Shaping a minibinder for a PIG-L family deacetylase

A protein surface that mixes acidic side chains, exposed backbone and aromatic rings poses an awkward chemical problem: a partner must cover the greasy parts without stranding polar groups away from water. The target here, a PIG-L family deacetylase from Anaerohalosphaera lusitana, offered such a surface to a 76-residue helical binder. All structures and binding changes came from computational prediction, and none was measured.

Target: MHVPWGDTLDGWEYENCCVIVAHPDDETIWCGGLILTHPESNWHVVCLCRRSDPDRAPKFRRVLDFYQASGVMGDLDDSPGLPPLSNEAVSKCVHQLLNDHSYDLIITHGPRGEYTRHIRHEEVSRAVTAMFCDHELPTGDLWTFAYFDDGGTQSPHAQPNADIILHLDEATLQTKRRLVTEYYGFLPESFEAKAVTSPEAFCRIQQT

Starting binder: MRRRRRTPEEREIIRELKRALQYLRANGFDPASDPEARQIQRNLSAALGAFSRPRGSDRRGLRRALRALARLFRRR

Co-folded model of the target and the binder:
């Protein structure tokens, strides 16, 4: 029996994994290859914004169903022009959505937010990282997405010096692209579709 | 309460079941699809659910799911 999937990471032993993201699509754009290539883990996605969005919320559910993953959404305000959300507001939302569950691995946004235009990614990263360092995040390990866009001059791509680099084979990359274009409905030339690349990259956060 | 850690064999079985479901979905089990393929997908999903529960280890369901999947790939 043959099912064509990409490579796995050596030494992968995380059984229960959670991805905490600001918006529906971030779990796939930055992390979809990891989810697709490690299906033996239980994946849970916490999406802090857009629970009440009548377009995006159903699409998020369809993508989770494709992954055979669970997930929850919140309605943290992501309105354009909104002043930065407080660390307390973001942390409270994360705590409520995690609902006393614990994980072997949590993955979230990088400290610089994957690209220069998204303050909400930085806010989520800061709050989740602070929770981890204060021993208030229920996980043994914390990773962040590791991407940059060269000051907005390029589409986001993996940082070459990241701690973890996952190369995607063509079948996995095509599936990741279909989730963004066919499930989430982004046009092939959209920013989101262009951000679907290989490799994926992550950094480990050390608890101090 | 801490759940029992899965063995390497159990992890591989879950991996195979989830990959098979993803493969079926990616390869066009769309409204005109074969009723047998839909039944195979339901059986795989049931086996995955039973096997993934904290107390679940339905080896009969798993064997049925793997046999059904093998038949599907022989047809294709």
């Amino acid at each position: 029996m043959h099912v064509p999937w990409g490579d796995t990471l050596d030494g992968w032993e995380y059984e229960n994994c959670c991805v905490i993201v600001a918006h529906p699509d971030d779990e796939t754009i930055w992390c979809g290859g990891l989810i697709l290539t490690h299906p033996e883990s239980n994946w849970h996605v916490v999406c802090l914004c857009r629970r009440s969005d009548p377009d995006r919320a159903p699409k998020f559910r369809r993508v989770l169903d494709f992954y055979q993953a669970s997930g929850v959404m919140g309605d943290l305000d992501d309105s354009p022009g909104l002043p930065p959300l407080s660390n307390e507001a973001v942390s409270k939302c994360v705590h409520q959505l995690l609902n006393d569950h614990s994980y072997d691995l949590i993955i979230t946004h990088g400290p610089r937010g994957e690209y220069t235009r998204h303050i909400r990614h930085e806010e989520v990263s800061r709050a989740v990282t602070a929770m981890f360092c204060d021993h208030e995040l229920p996980t043994g390990d914390l990773w962040t997405f590791a991407y940059f866009d060269d000051g907005g001059t390029q589409s986001p791509h993996a940082q070459p010096n990241a701690d973890i680099i996952l190369h995607l084979d063509e079948a996995t990359l095509q599936t990741k692209r279909r989730l963004v274009t066919e499930y989430y409905g982004f046009l092939p030339e959209s920013f989101e579709a262009k951000a679907v690349t290989s490799p994926e990259a992550f950094c480990r956060i050390q608890q101090t | 309460m801490r759940r029992r850690r899965r063995t390497p064999e159990e992890r591989e079985i879950i991996r195979e079941l989830k990959r098979a479901l993803q493969y079926l979905r990616a390869n066009g089990f769309d409204p005109a699809s074969d009723p047998e393929a839909r039944q195979i997908q339901r059986n795989l999903s049931a086996a995955l659910g039973a096997f993934s529960r904290p107390r679940g280890s339905d080896r009969r369901g798993l064997r049925r799911a793997l046999r059904a999947l093998a038949r599907l790939f022989r047809r294709r």

Each candidate carried mutations in the binder and was compared with the parent, the best design up to that point.

The first candidate was K18→H + F73→V. K18, in helix 1, had hydrogen-bonded to the backbone of target P39 and S41 and lain against P39 and Q68; F73, in helix 3, had touched target M1 and V3. The binder was predicted to underperform the parent badly. No reliable pose emerged. Histidine may have lacked lysine's reach, or valine the ring's bulk.

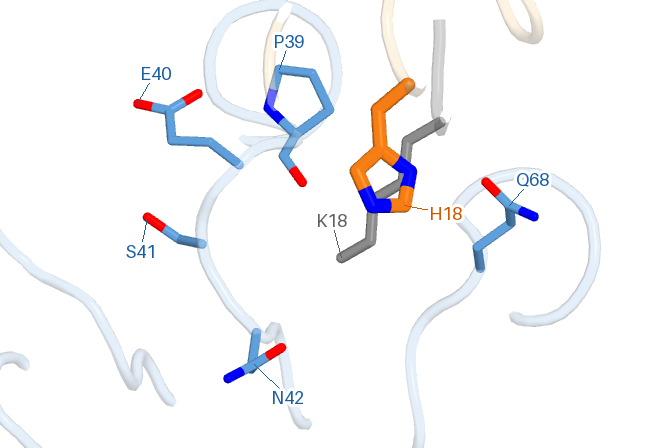
K18→H near target P39, S41 and Q68, with the old side chain gray, the new one orange and target residues blue. These views use one predicted model apiece and draw its polar contacts as dashes; a bond that most other predictions lack is treated as absent in the text.

Next came R5→K + R19→I + L21→T + A26→D. R5, in the opening loop, had formed salt bridges with target E15 and D104. Along helix 1, R19 had touched target W5 and P39, L21 had touched Q68, and A26's backbone had hydrogen-bonded to R178. The predicted verdict was a severely impaired binder. Its placement was uncertain, so no single mutation could be blamed.

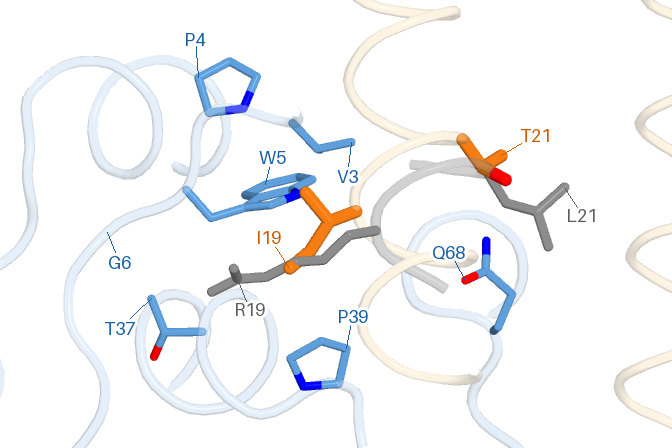
R19→I and L21→T, laid onto the parent's pose, near target W5, P39 and Q68.

R19→I + A26→D repeated part of that set, altering the residues beside target W5, P39 and R178. The complex was predicted to be less stable, again without a dependable pose. This pair sufficed to do harm, perhaps by removing a long side chain and putting an acid near a greasy surface.

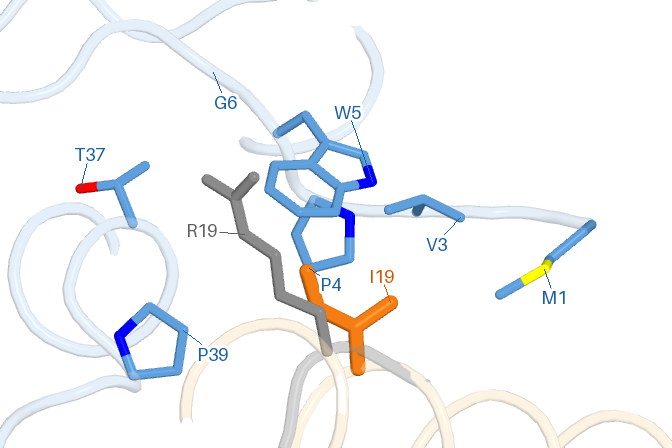
R19→I near target V3, W5 and P39.

In R5→K + R15→Y + L21→A + Q22→N, R5 and L21 changed along with two other helix 1 residues. R15 had paired with target E40, rested on P39 and hydrogen-bonded to the T37 backbone, while Q22 had touched F66. Predicted binding was far weaker than the parent's. The pose was unresolved, but tyrosine could not have kept a salt bridge.

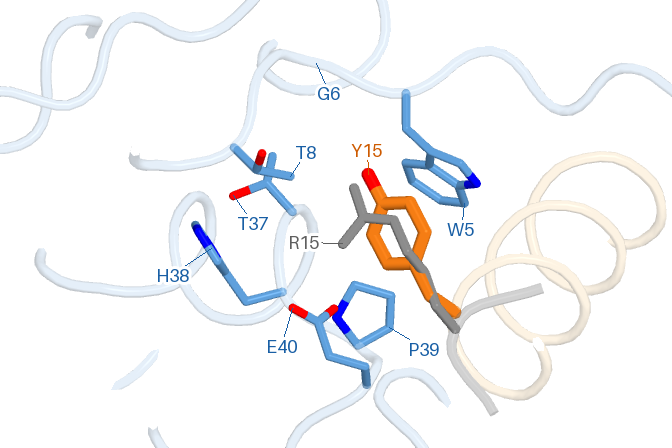
R15→Y, laid onto the parent's pose, near target T37, P39 and E40.

R5→S + R15→Y + K18→S + R19→H replaced basic residues that had engaged target E15, D104 and the stretch from T37 to S41. This binder fell far short of the parent in prediction. It found no clear placement, plausibly because so much positive charge had gone from beside the target's acids.

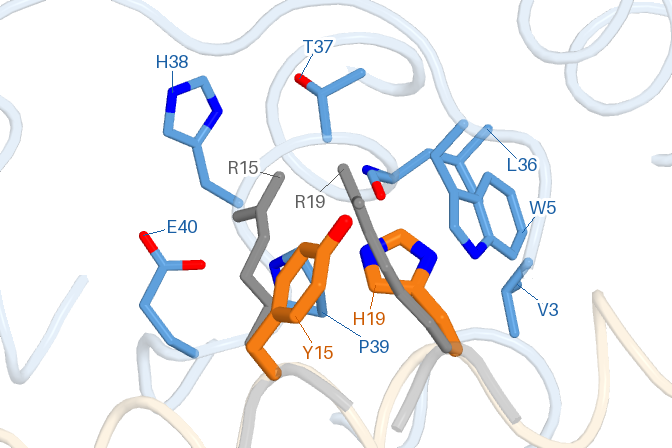
R19→H and R15→Y, laid onto the parent's pose, near target W5, P39 and E40.

I14→N + L69→V altered side chains that had rested on target E40 and M1, respectively. The prediction was a heavily impaired binder, with no trustworthy pose. Both mutations reduced nonpolar surface, which might have loosened the interface or the binder's own fold.

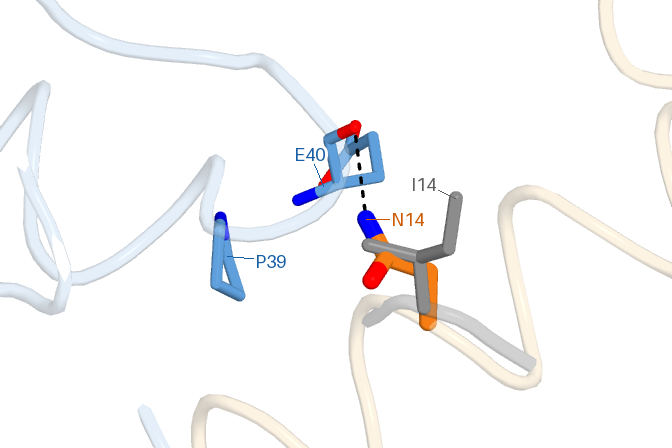
I14→N near target P39 and E40.

In R2→P + I14→V + Q22→M + R53→D, the two loop arginines had made no lasting target contact, whereas I14 had touched target E40 and Q22 had touched F66. The modelled complex became more stable. V14 still met E40, and M22 spread across target W5, P39 and F66. A flexible, nonpolar methionine plausibly suited those rings, though its contribution was not isolated. This candidate became the parent.

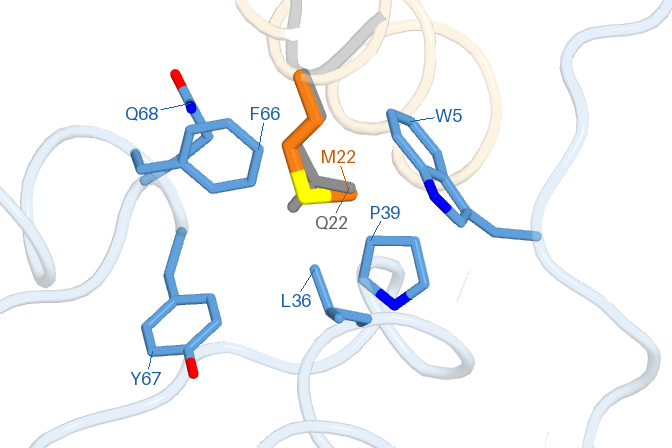
Q22→M among target W5, L36, P39 and F66.

R11→H + A26→D followed. Binder R11 had only grazed target E13 and E40; A26 had nestled against W5 and F66, its backbone bonded to R178. Binding was predicted to be much weaker, and the pose was uncertain. Aspartate at 26 had again accompanied a loss, suggesting that the aromatic neighbours disfavored charge despite the nearby arginine.

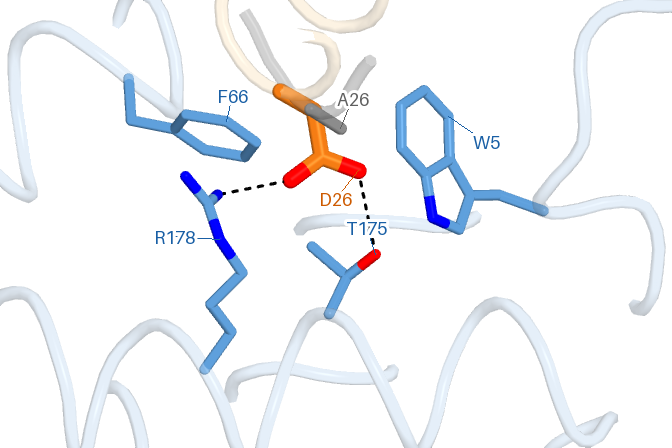
A26→D near target W5, F66, T175 and R178.

R5→S + R15→K changed the arginines that had paired with target E15 and D104, and with E40. The binder was predicted to underperform the parent. S5 merely brushed E15. K15 still lay on P39 and E40 but lost the salt bridge and the hydrogen bonds to the target's G6 and T37 backbone. Lysine kept the charge, but probably could not imitate arginine's broad array of donors.

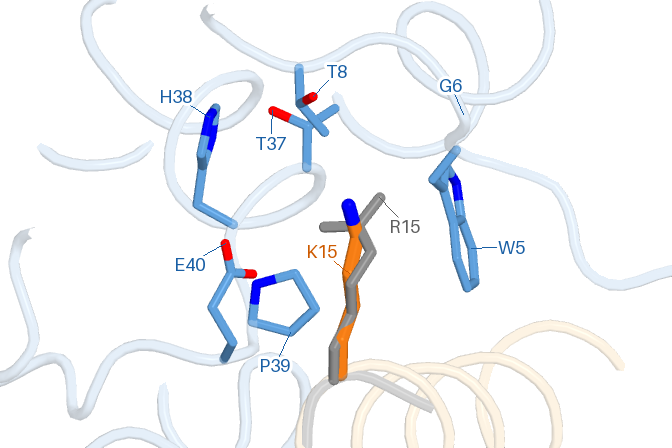
R15→K near target G6, T37, P39 and E40.

R25→Q + A26→L concerned neighbours that had both touched target F66, with A26 also meeting W5 and R178. The predicted verdict was an improved binder. Q25 stayed on F66, and L26 covered W5 and F66 while reaching T175. Leucine likely filled a nonpolar space that aspartate had suited poorly, although Q25 might have shared the credit. Both were carried into the new parent.

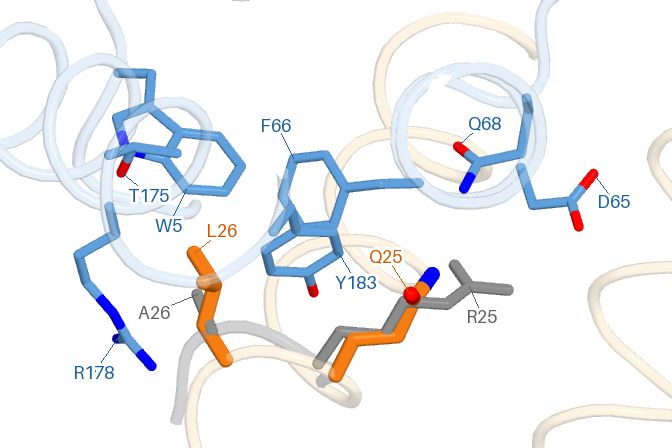
A26→L and R25→Q near target W5, F66, T175 and R178.

The next candidate was K18→L + L21→Y + L48→R + F73→W. K18 had bonded to the target's P39 and S41 backbone, L21 and helix 2's L48 had touched Q68, and F73 had touched M1. The modelled complex was far less stable. The binder shifted, L18 lacked lysine's hydrogen bonds, and Y21 scarcely reached Q68. New bonds from R48 to target S41, N42 and Q68 apparently did not compensate.

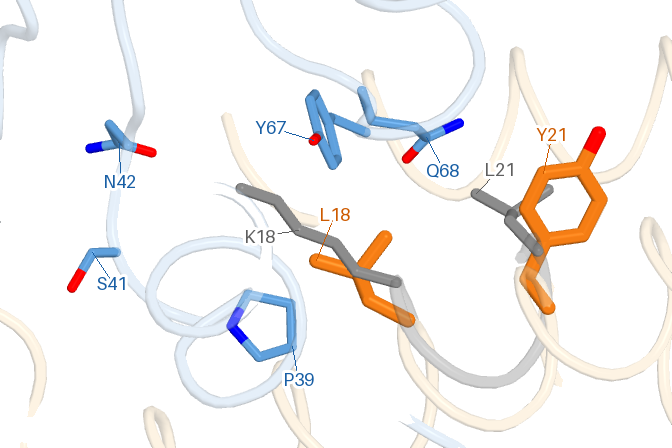
K18→L and L21→Y near target P39, S41 and Q68.

R6→K + L72→Y paired a loop mutation with one in helix 3. R6 had hydrogen-bonded to target E15, N42 and the E40 backbone; L72 had made no lasting target contact. Predicted binding was far stronger. K6 kept those bonds and added a salt bridge to E15, while Y72 stayed off the target. Binder R11 now paired with E15 and E40, and M22 reached L36, although R5 lost its E15 bridge. The charges may have settled into a better arrangement, but an indirect effect of Y72 remained possible. This became the parent.

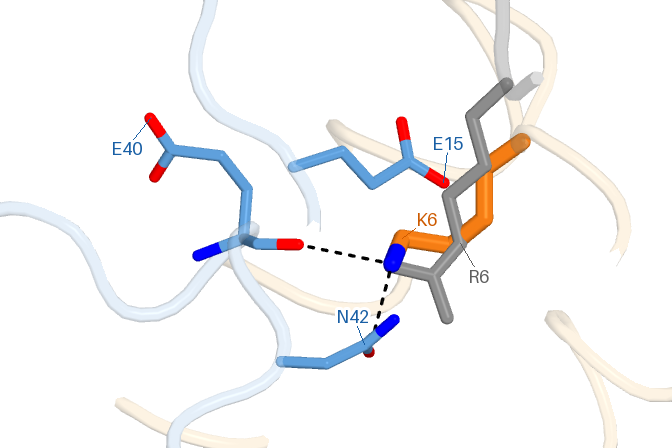
R6→K near target E15, E40 and N42.

N43→A + A47→L changed helix 2 residues with no persistent target contact. The binder was predicted to do much worse. Neither new residue touched the target, yet binder A32 left target R62 and binder S52 lost its bond to N42. Direct contacts at the mutated sites did not explain the result.

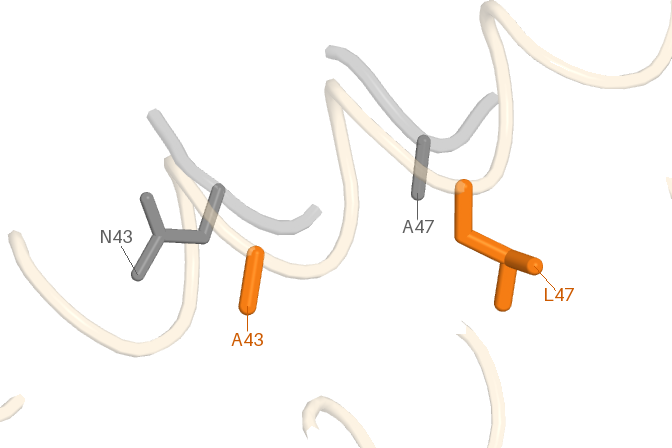
N43→A and A47→L, with no target residue close enough to draw.

In S45→R + L66→Q, helix 2's S45 had skimmed target Q68, and helix 3's L66 had stayed clear of the target. The prediction was an impaired binder. R45 gained a salt bridge to target D65, but the links from K6 to the E40 backbone, R11 to E15 and M22 to L36 disappeared. Those losses may have outweighed the new pairing.

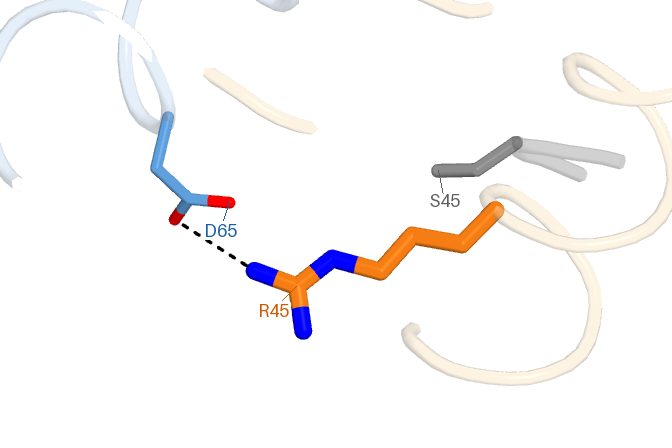
S45→R near target D65, with the parent laid onto the new pose.

V14→I + Q41→Y altered a residue resting on target E40 and a helix 2 residue bonded to the D65 backbone. The complex was predicted to be much less stable. Y41 kept that bond and leaned on D65 and Q68, while I14 only grazed P39 and E40. K6 lost its bonds to E40 and N42, and R11 its bridge to E15, suggesting that added bulk had unsettled the charged end.

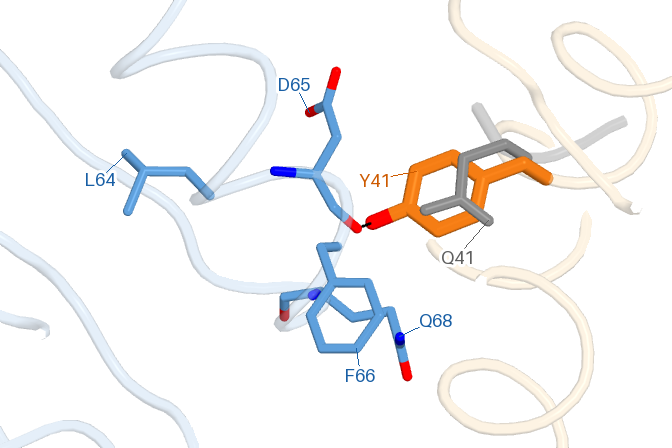
Q41→Y near target D65, F66 and Q68.

M1→F + R5→M + R19→E + M22→F came next. Binder M1 had made no steady contact; R5 had paired with target D104, R19 had covered V3, W5 and P39, and M22 had touched L36, F66 and Y67. Predicted binding was far weaker. F1 reached target H101 and F22 added W5 and P39, but M5 lost the salt bridge and E19 retained only W5. Losing the arginines may have cost more than the rings gained.

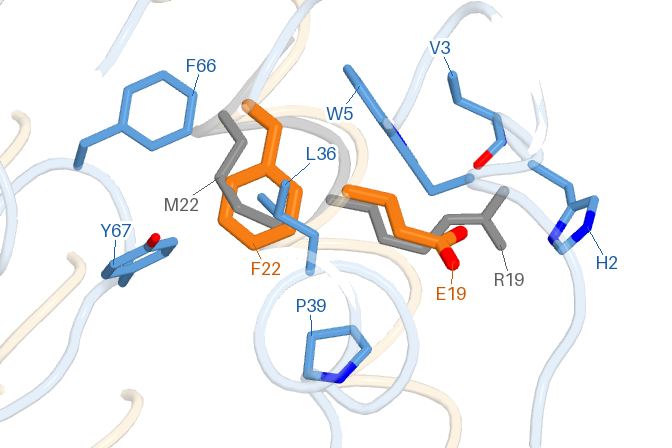
M22→F and R19→E near target W5, L36, P39, F66 and Y67.

The best design overall carried R2→P + R6→K + I14→V + Q22→M + R25→Q + A26→L + R53→D + L72→Y. Its interface was confidently modelled, and it was predicted to bind far better than the start.

Final binder: MPRRRKTPEEREIVRELKRALMYLQLNGFDPASDPEARQIQRNLSAALGAFSDPRGSDRRGLRRALRALARYFRRR

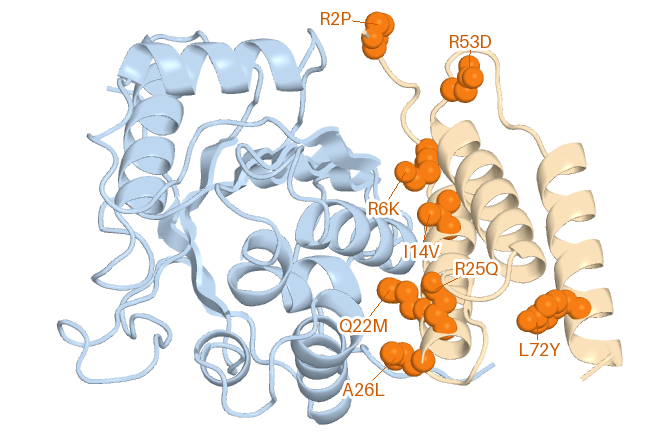
The final complex, with the target pale blue, the binder pale orange and side chains differing from the start as orange spheres.

The predictions favored a binder with two kinds of surface. Against target E15, E40, D104 and the backbone from T37 to S41, they favored long basic side chains: arginine at binder positions 5, 11 and 15, and lysine at 6 and 18. Around target L36, F66, Y67 and T175, they favored nonpolar methionine at 22 and leucine at 26, with Q25 alongside. Between these, binder V14 rested on target E40, R19 on W5 and P39, and L21 on Q68. Since mutations always came in groups, each preference remained an inference. The predictions argued against aspartate at 26, replacing the basic residues at 5, 15, 18 and 19, and adding bulk along helix 2, even where that created new contacts.